# Reading a PPC domain interface through minibinder substitutions

The surface covered on this PPC domain-containing protein is a set of strands and adjoining loops, where hydrophobic side chains lie among lysines and glutamates. A 65-residue minibinder lays two helices across it.

Target sequence: MVTGMFSLGRTYLFRVPEGEELLTYIKNFCKKEGIETAIINGIGTLKNPKIGYFLEEKKEYKVIPLKGSYELISLIGNVSLKDGEPFVHAHVSLGNEEGIVFGGHLVEGEVFVAEIFLQELKGEKIERKPTKYGLALWEELKL

Starting binder: GESRPQLIKRLFSVTEQYADAYNAIDRAARSGKVPPDVIKRARRAADNYYGGQQEDAQRRIRALN

Folding the sequences together gives this model.
């Protein structure tokens, strides 16, 4: 099923300042620029990140805190609307000093350094709606 | 000393315990039934104890390399 069709909009490459919370920064960037839909990826280093794993039977995220500094080996995600505001949905791979990787849904992370690619998508807005699964999901877009 | 497989198992075990503590404290905070200063102290205690054990397990794995 097709959620939406888009053309490419503005393209951004930016560095998130040290001390910012990564998801909040990207959300606020999107609000300021009027970006409603985008794809994102990134690399960097996060401090004390928290990742989540969705527990299907409980319909909730289990949050896993990781104390210390971790390589943001990859951030892959998108931006869409939720409750009328930009919502950043990202999954990450986080490497420790020994090369052990923890992966999951990014809940939060303090930036030491983060370099973000953001590609705006221009078209009809898409919005996440609550579902019976305990997740906010996209619906089929009626053109 | 502990082997690499034993230390990796310890790292993931303590990570699970840390997650359990974090999520329990977070549920208590969202309930509104626990004073905020108690929640703050509980989070600090969990970060020190379980976070410290998580970091220690990672340091011990590094010492094997």
């Amino acid at each position: 099923m097709v959620t939406g069709m888009f053309s490419l909009g503005r393209t951004y490459l930016f560095r998130v300042p040290e001390g910012e919370e990564l998801l909040t920064y990207i959300k606020n960037f999107c609000k300021k620029e009027g970006i409603e839909t985008a794809i994102i990826n990134g690399i960097g280093t996060l401090k004390n990140p928290k990742i989540g794993y969705f527990l299907e039977e409980k319909k909730e995220y289990k949050v896993i805190p990781l104390k210390g500094s971790y390589e943001l080996i990859s951030l892959i995600g998108n931006v869409s609307l939720k409750d009328g505001e930009p919502f950043v949905h990202a999954h990450v791979s986080l490497g420790n000093e020994e090369g052990i990787v923890f992966g999951g849904h990014l809940v939060e992370g303090e930036v030491f350094v983060a370099e973000i690619f953001l590609q705006e998508l221009k078209g009809e807005k898409i919005e996440r709606k609550p579902t019976k699964y305990g997740l906010a999901l996209w619906e089929e877009l009626k053109l | 000393g502990e082997s690499r497989p034993q230390l990796i198992k310890r790292l993931f075990s303590v990570t699970e315990q840390y997650a359990d503590a974090y999520n329990a404290i977070d549920r208590a905070a969202r309930s509104g039934k626990v004073p905020p200063d108690v929640i703050k102290r509980a989070r600090r205690a969990a970060d020190n104890y379980y976070g410290g054990q998580q970091e220690d397990a990672q340091r011990r794995i590094r010492a094997l390399n």

All structures and outcomes here are computed, so experiments could tell a different story.

Binder helix 1 covers the target's strand from K62 to P65, along with K50 and F102. Helix 2 meets target Y70 and the loops around K67 and E98. Every substitution is made in the binder's working design, the best version so far, and judged against it.

## 1. E55→M

Q: E55 in helix 2 rests against target K67. What happens when methionine replaces it?

A: Predicted binding is essentially unchanged, and E55 stays. Methionine also lies against K67, suggesting that this contact does not require a negative charge.

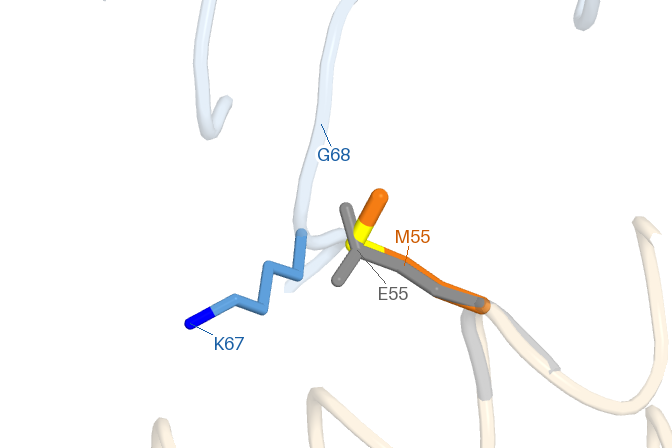
E55→M, with the old side chain in gray, the new one in orange, and target K67 and G68 in blue. Only one of the repeated predictions is pictured each time, with dashes for its possible hydrogen bonds; the text counts only contacts that most of the models share.

## 2. Q58→F

Q: Q58 in helix 2 hydrogen-bonds to target Y70 and N96. How does phenylalanine fare here?

A: It is predicted to weaken binding and is dropped. The ring touches target N96 and F102 but cannot form those hydrogen bonds. Binder L11 and F12 lose F102, and binder E16 loses its salt bridge to target K62. The missing polar bonds probably contribute.

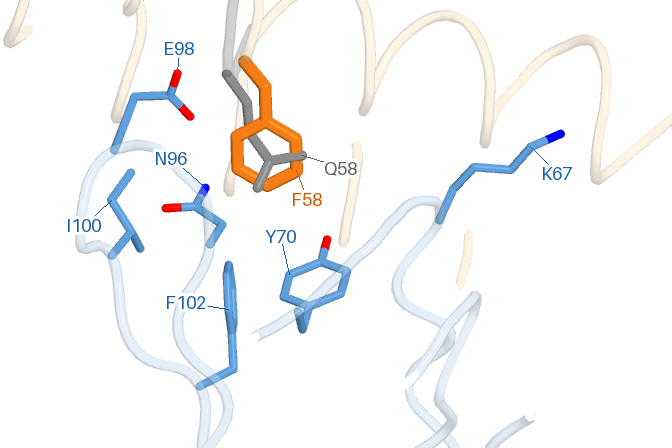
Q58→F near target Y70, N96 and F102.

## 3. N65→Q

Q: N65, in the binder's terminal loop, only grazes target E98. What does the longer amide of glutamine do?

A: The variant is expected to bind about equally well, so N65 remains. Glutamine finds no lasting partner, and there was probably little to lose.

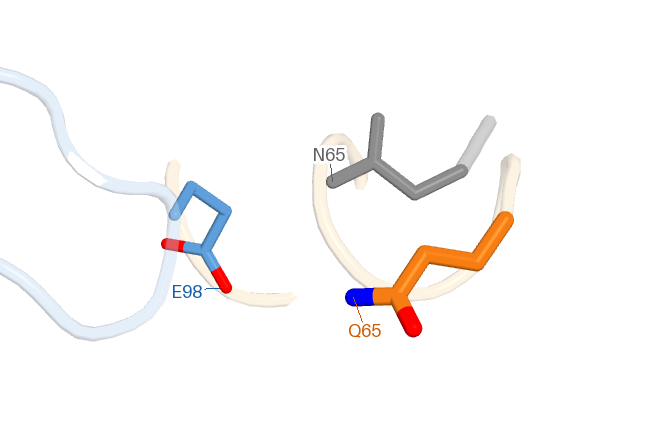
N65→Q with target E98.

## 4. Q54→A

Q: Q54 in helix 2 hydrogen-bonds to the target backbone at P65 and K67 and touches L66. What if it becomes alanine?

A: The variant is predicted to bind far more weakly and is discarded. Alanine touches K67, but its methyl group cannot hydrogen-bond. Among other shifts, binder D47 and Q58 lose their bonds to target K67 and N96, respectively. Glutamine appears to anchor this helix.

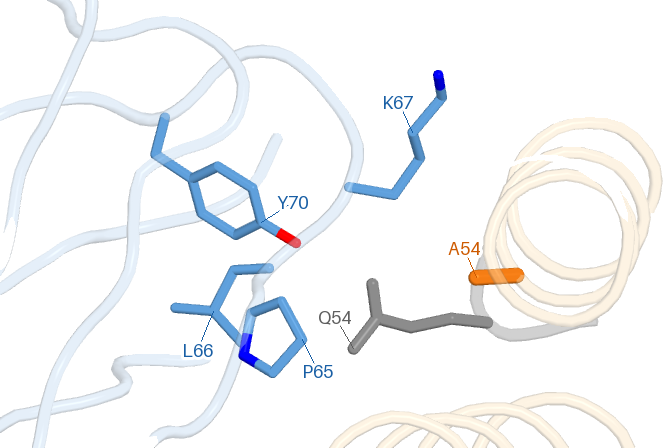
Q54→A beside target P65, L66 and K67.

## 5. I61→T

Q: I61 in helix 2 leans on target E98. How does the smaller, polar threonine compare?

A: Predicted binding holds level, and I61 stays. Threonine scarcely reaches E98. Binder R4 gains a salt bridge to target E98 while binder E16 loses its bridge to target K62, so the changes may offset each other.

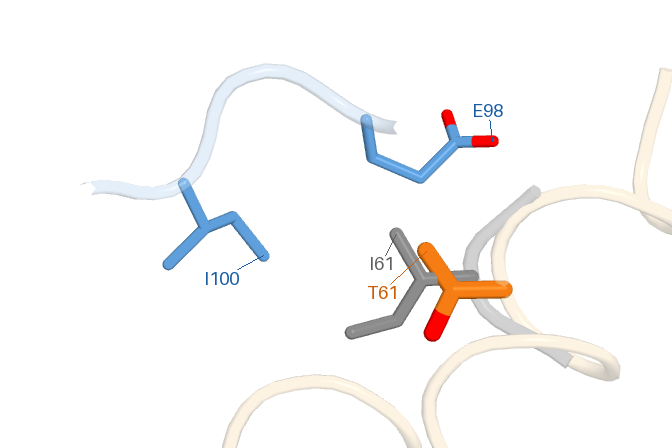
I61→T near target E98 and I100.

## 6. L11→E

Q: L11 in helix 1 sits against target F102. What follows from putting glutamate there?

A: This is expected to be a much weaker binder, so leucine is retained. Glutamate leaves F102 and only brushes target Y70 and N96, while binder Q58 loses its hydrogen bond to N96. A carboxylate is costly to remove from water and probably suits this hydrophobic spot poorly.

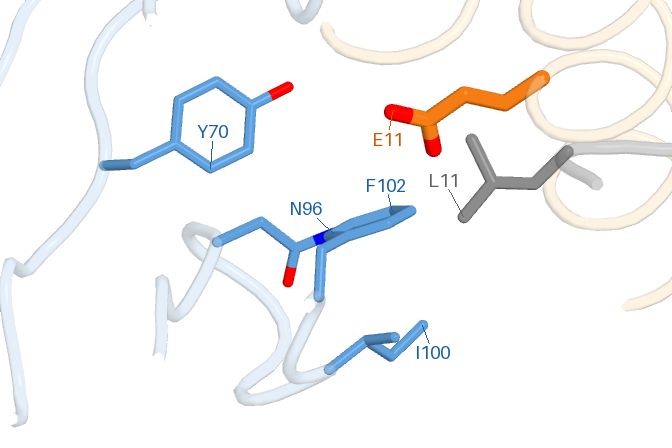
L11→E with target Y70, N96, I100 and F102.

## 7. I61→M

Q: Consider I61 again, resting on target E98. What does unbranched, flexible methionine do?

A: It is predicted to strengthen binding, and this variant becomes the working design. M61 touches both E98 and target I100. Binder R4 gains a salt bridge to E98, and binder R62 trades packing against E98 for a backbone hydrogen bond. Threonine also gained the R4 bridge without benefit, so reaching hydrophobic I100 is the likelier explanation.

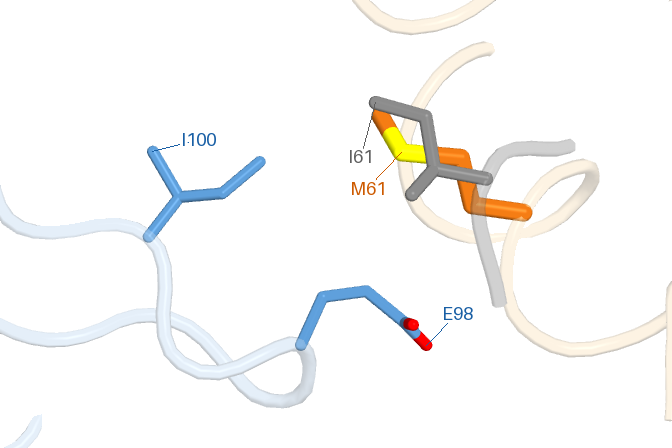
I61→M near target E98 and I100.

## 8. Q54→F

Q: Q54 bonds to the target backbone at P65 and K67. How does phenylalanine compare?

A: It is predicted to weaken binding greatly, and Q54 stays. The ring meets K67 without those bonds, and binder D47 and E55 lose their hold on that lysine. Since small and large nonpolar replacements both suffer, the amide is probably what matters.

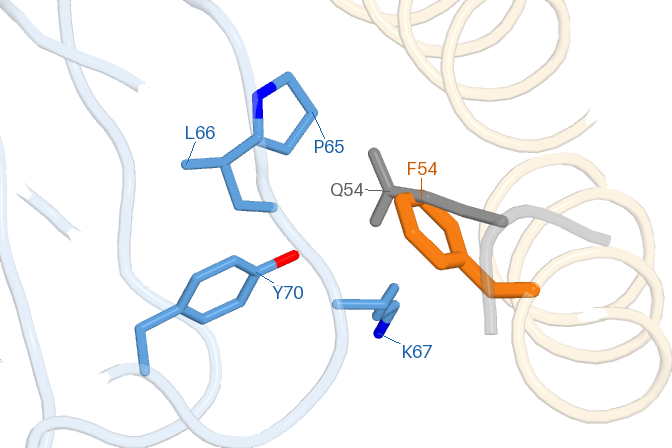
Q54→F beside target P65, L66 and K67.

## 9. K9→D

Q: K9 in helix 1 has no persistent contact with the target. What does reversing its charge with aspartate do?

A: Predicted binding hardly moves, and K9 is kept. Aspartate likewise stays clear of the target, which presumably explains the indifference.

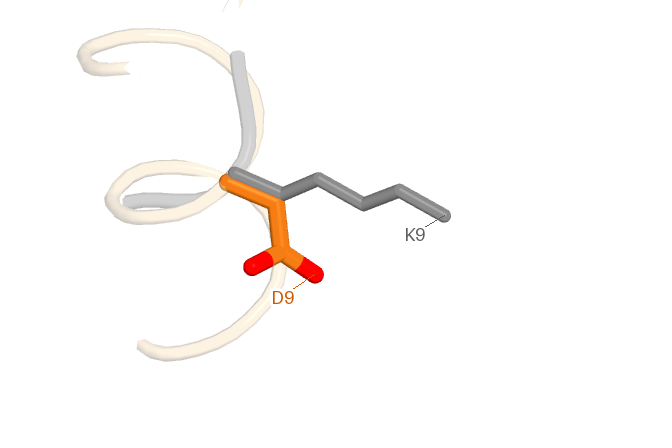
K9→D, with no target residue near enough to draw.

## 10. E55→D

Q: E55 lies along target K67. What happens with aspartate, equally charged but one carbon shorter?

A: The variant is predicted to bind more weakly and is set aside. D55 makes no stable target contact, and binder D47 loses its backbone hydrogen bond to K67. Given that methionine was tolerated, reach seems to count for more than charge.

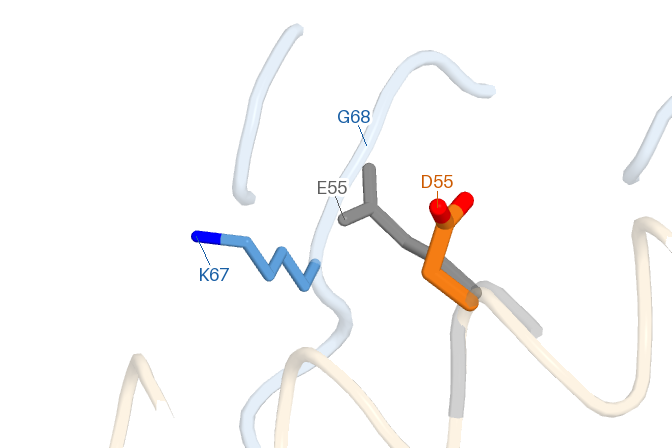
E55→D near target K67 and G68.

## 11. A19→F

Q: A19 in helix 1 touches target I64. What comes of a larger hydrophobe, phenylalanine?

A: Expect a far weaker binder, so alanine stays. The ring contacts target K62 and I64, but binder N23 loses its packing and hydrogen bond with target V63. The added bulk may wedge the helix away from the strand.

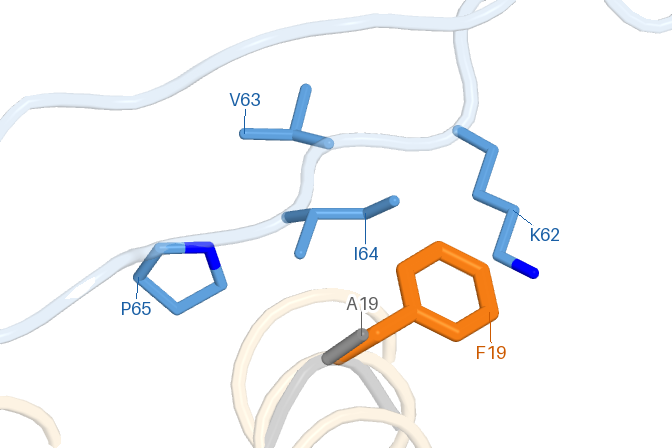
A19→F along target K62, V63, I64 and P65.

## 12. G51→Y

Q: G51 in helix 2 makes only glancing contact with target K67. What if it becomes tyrosine?

A: The substitution is predicted to weaken binding sharply and is not kept. Tyrosine presses on K67, but hydrogen bonds from binder D47 to target K67 and from binder Q54 to target P65 disappear. Glycine probably leaves room for its neighbours to approach.

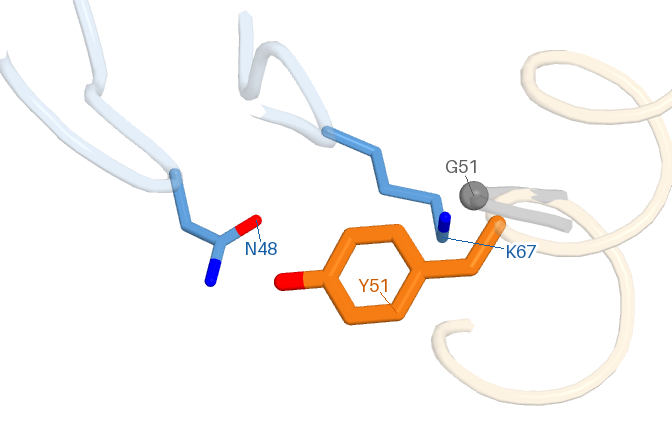
G51→Y near target N48 and K67.

## 13. N48→H

Q: The binder's own N48, in helix 2, skims target K67. How does histidine fare?

A: Binding is predicted to be about the same, and asparagine remains. Histidine touches K67 just as lightly, suggesting a peripheral position.

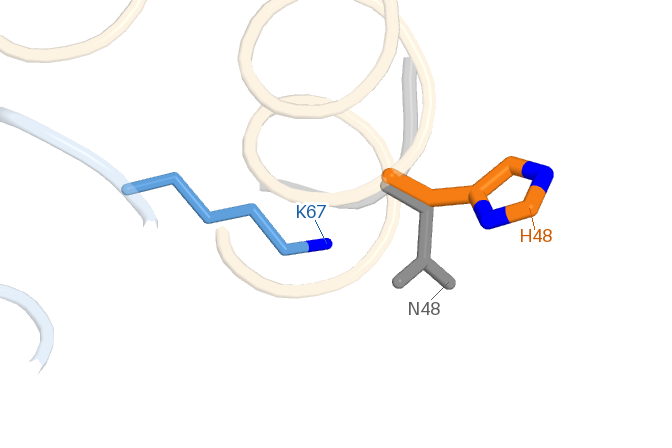
Binder N48→H with target K67.

## 14. Q58→F

Q: Q58 still hydrogen-bonds to target Y70 and N96. What does phenylalanine do now that the binder carries M61?

A: The variant is predicted to bind much more weakly, and Q58 stays. The ring lies against target Y70, N96 and F102, while binder D47 loses its bond to target K67. In both backgrounds, aromatic packing seems a poor exchange for glutamine's hydrogen bonding.

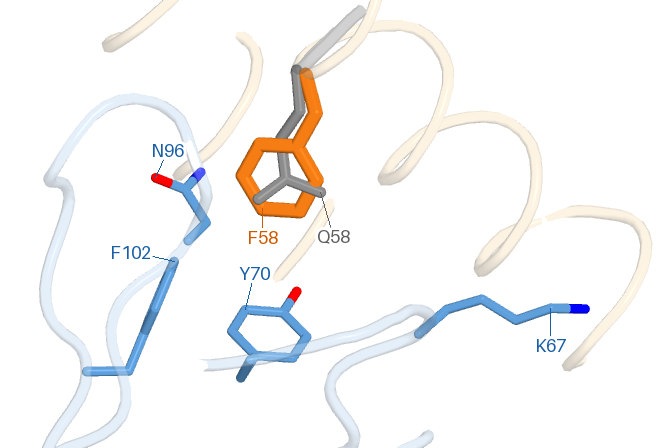
Q58→F among target K67, Y70, N96 and F102.

## 15. G51→W

Q: G51 is only just in contact with target K67. What does tryptophan do there?

A: This is expected to be a far weaker binder, and glycine is retained. The indole meets K67, but binder D47 and Q58 lose hydrogen bonds to target K67 and N96, and binder Q54 leaves target L66. As with tyrosine, crowding is the likely cause.

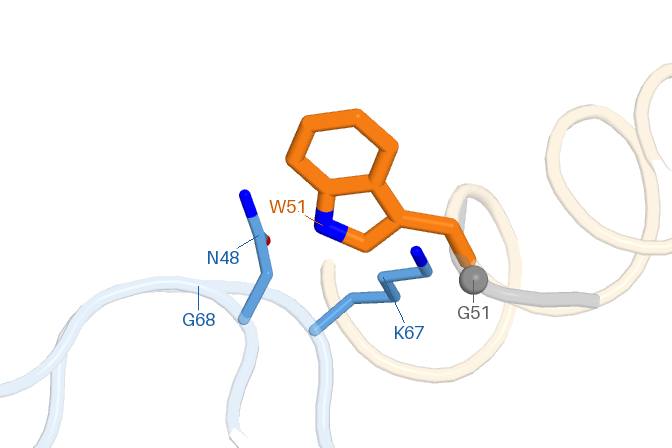
G51→W near target N48, K67 and G68.

## 16. A19→Y

Q: A19 sets its methyl group against target I64. How does tyrosine, a ring with a polar tip, compare?

A: It is predicted to weaken binding severely and is dropped. Y19 touches target K62 instead of I64, and binder Y22 and N23 both lose target V63. Both aromatics disrupt N23, which points to a shortage of space.

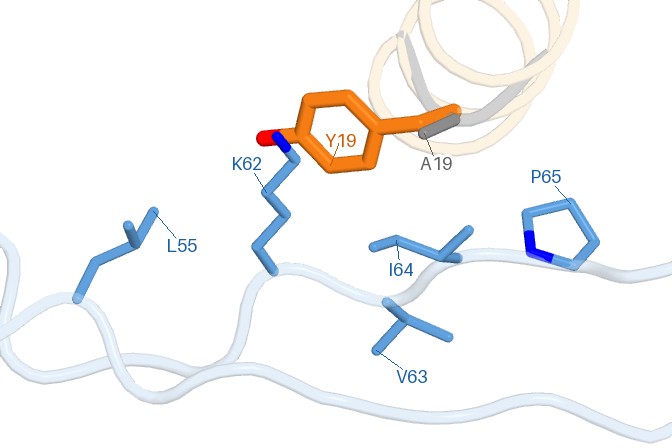
A19→Y along target K62, V63, I64 and P65.

## 17. R4→K

Q: R4 in helix 1 forms a salt bridge with target E98. What happens with lysine?

A: Predicted binding is comparable, and R4 stays. Lysine preserves the bridge, so either positive side chain appears to serve.

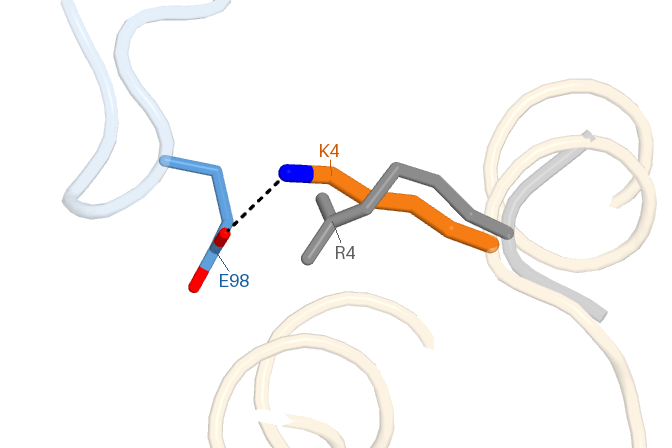
R4→K with target E98.

## 18. D47→F

Q: D47 in helix 2 makes a backbone hydrogen bond to target K67. What does phenylalanine do in its place?

A: The variant is predicted to bind more tightly and becomes the working design. In place of that bond, F47 lies against target N48 and K67, and binder E55 gains a salt bridge to K67. Binder Q54 loses target L66, and binder Q58 loses its bond to target Y70. The ring may cover the lysine's hydrocarbon stem while glutamate meets its charged tip, together outweighing those losses.

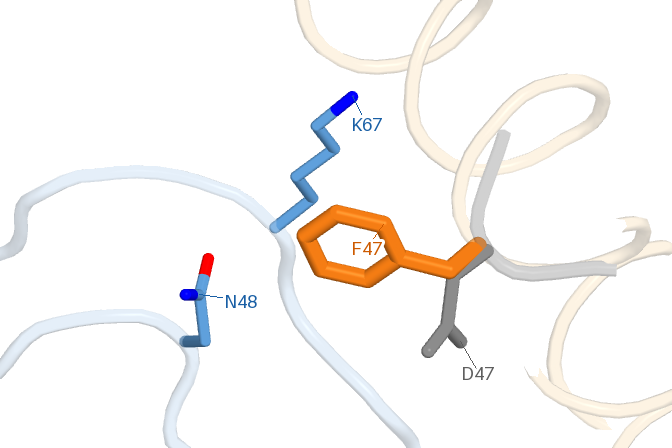
D47→F beside target N48 and K67.

## The resulting design

The best design overall carries I61→M/D47→F and is predicted to bind far more tightly than the start, with a confidently modelled interface.

Final binder: GESRPQLIKRLFSVTEQYADAYNAIDRAARSGKVPPDVIKRARRAAFNYYGGQQEDAQRRMRALN

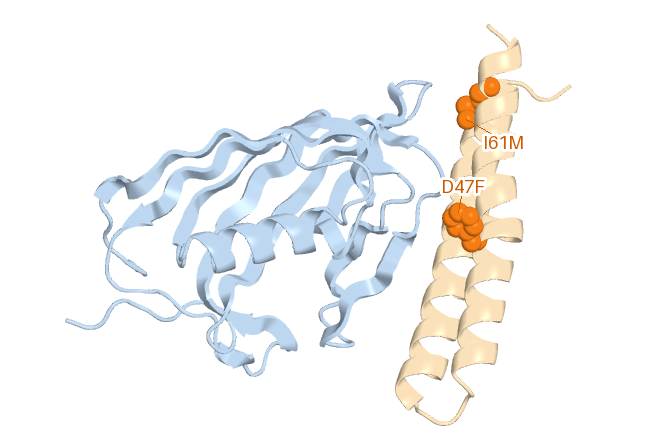
The final complex, with the target in pale blue, the binder in pale orange, and the I61→M/D47→F side chains as orange spheres.

## What this target wants

Along helix 1, the predictions favor hydrophobic L11 against target F102 and small A19 against target I64, leaving binder N23 able to bond to the target's V63 backbone. Binder F12, Y18 and Y22 add packing and E16 pairs with target K62, though these positions were not varied. Arginine or lysine at binder position 4 suits target E98.

Along helix 2, they favor glutamines at 54 and 58, bonding respectively to the target's P65 and K67 backbone and to N96. Methionine at 61 reaches target I100, and neighbouring R62 pairs with target E97. Around target K67, they favor phenylalanine at binder position 47, glycine at 51 and a side chain at 55 long enough to touch the lysine.

The predictions disfavor aromatic bulk at binder positions 19 and 51, glutamate at 11, aspartate at 55, and nonpolar replacements for either interface glutamine.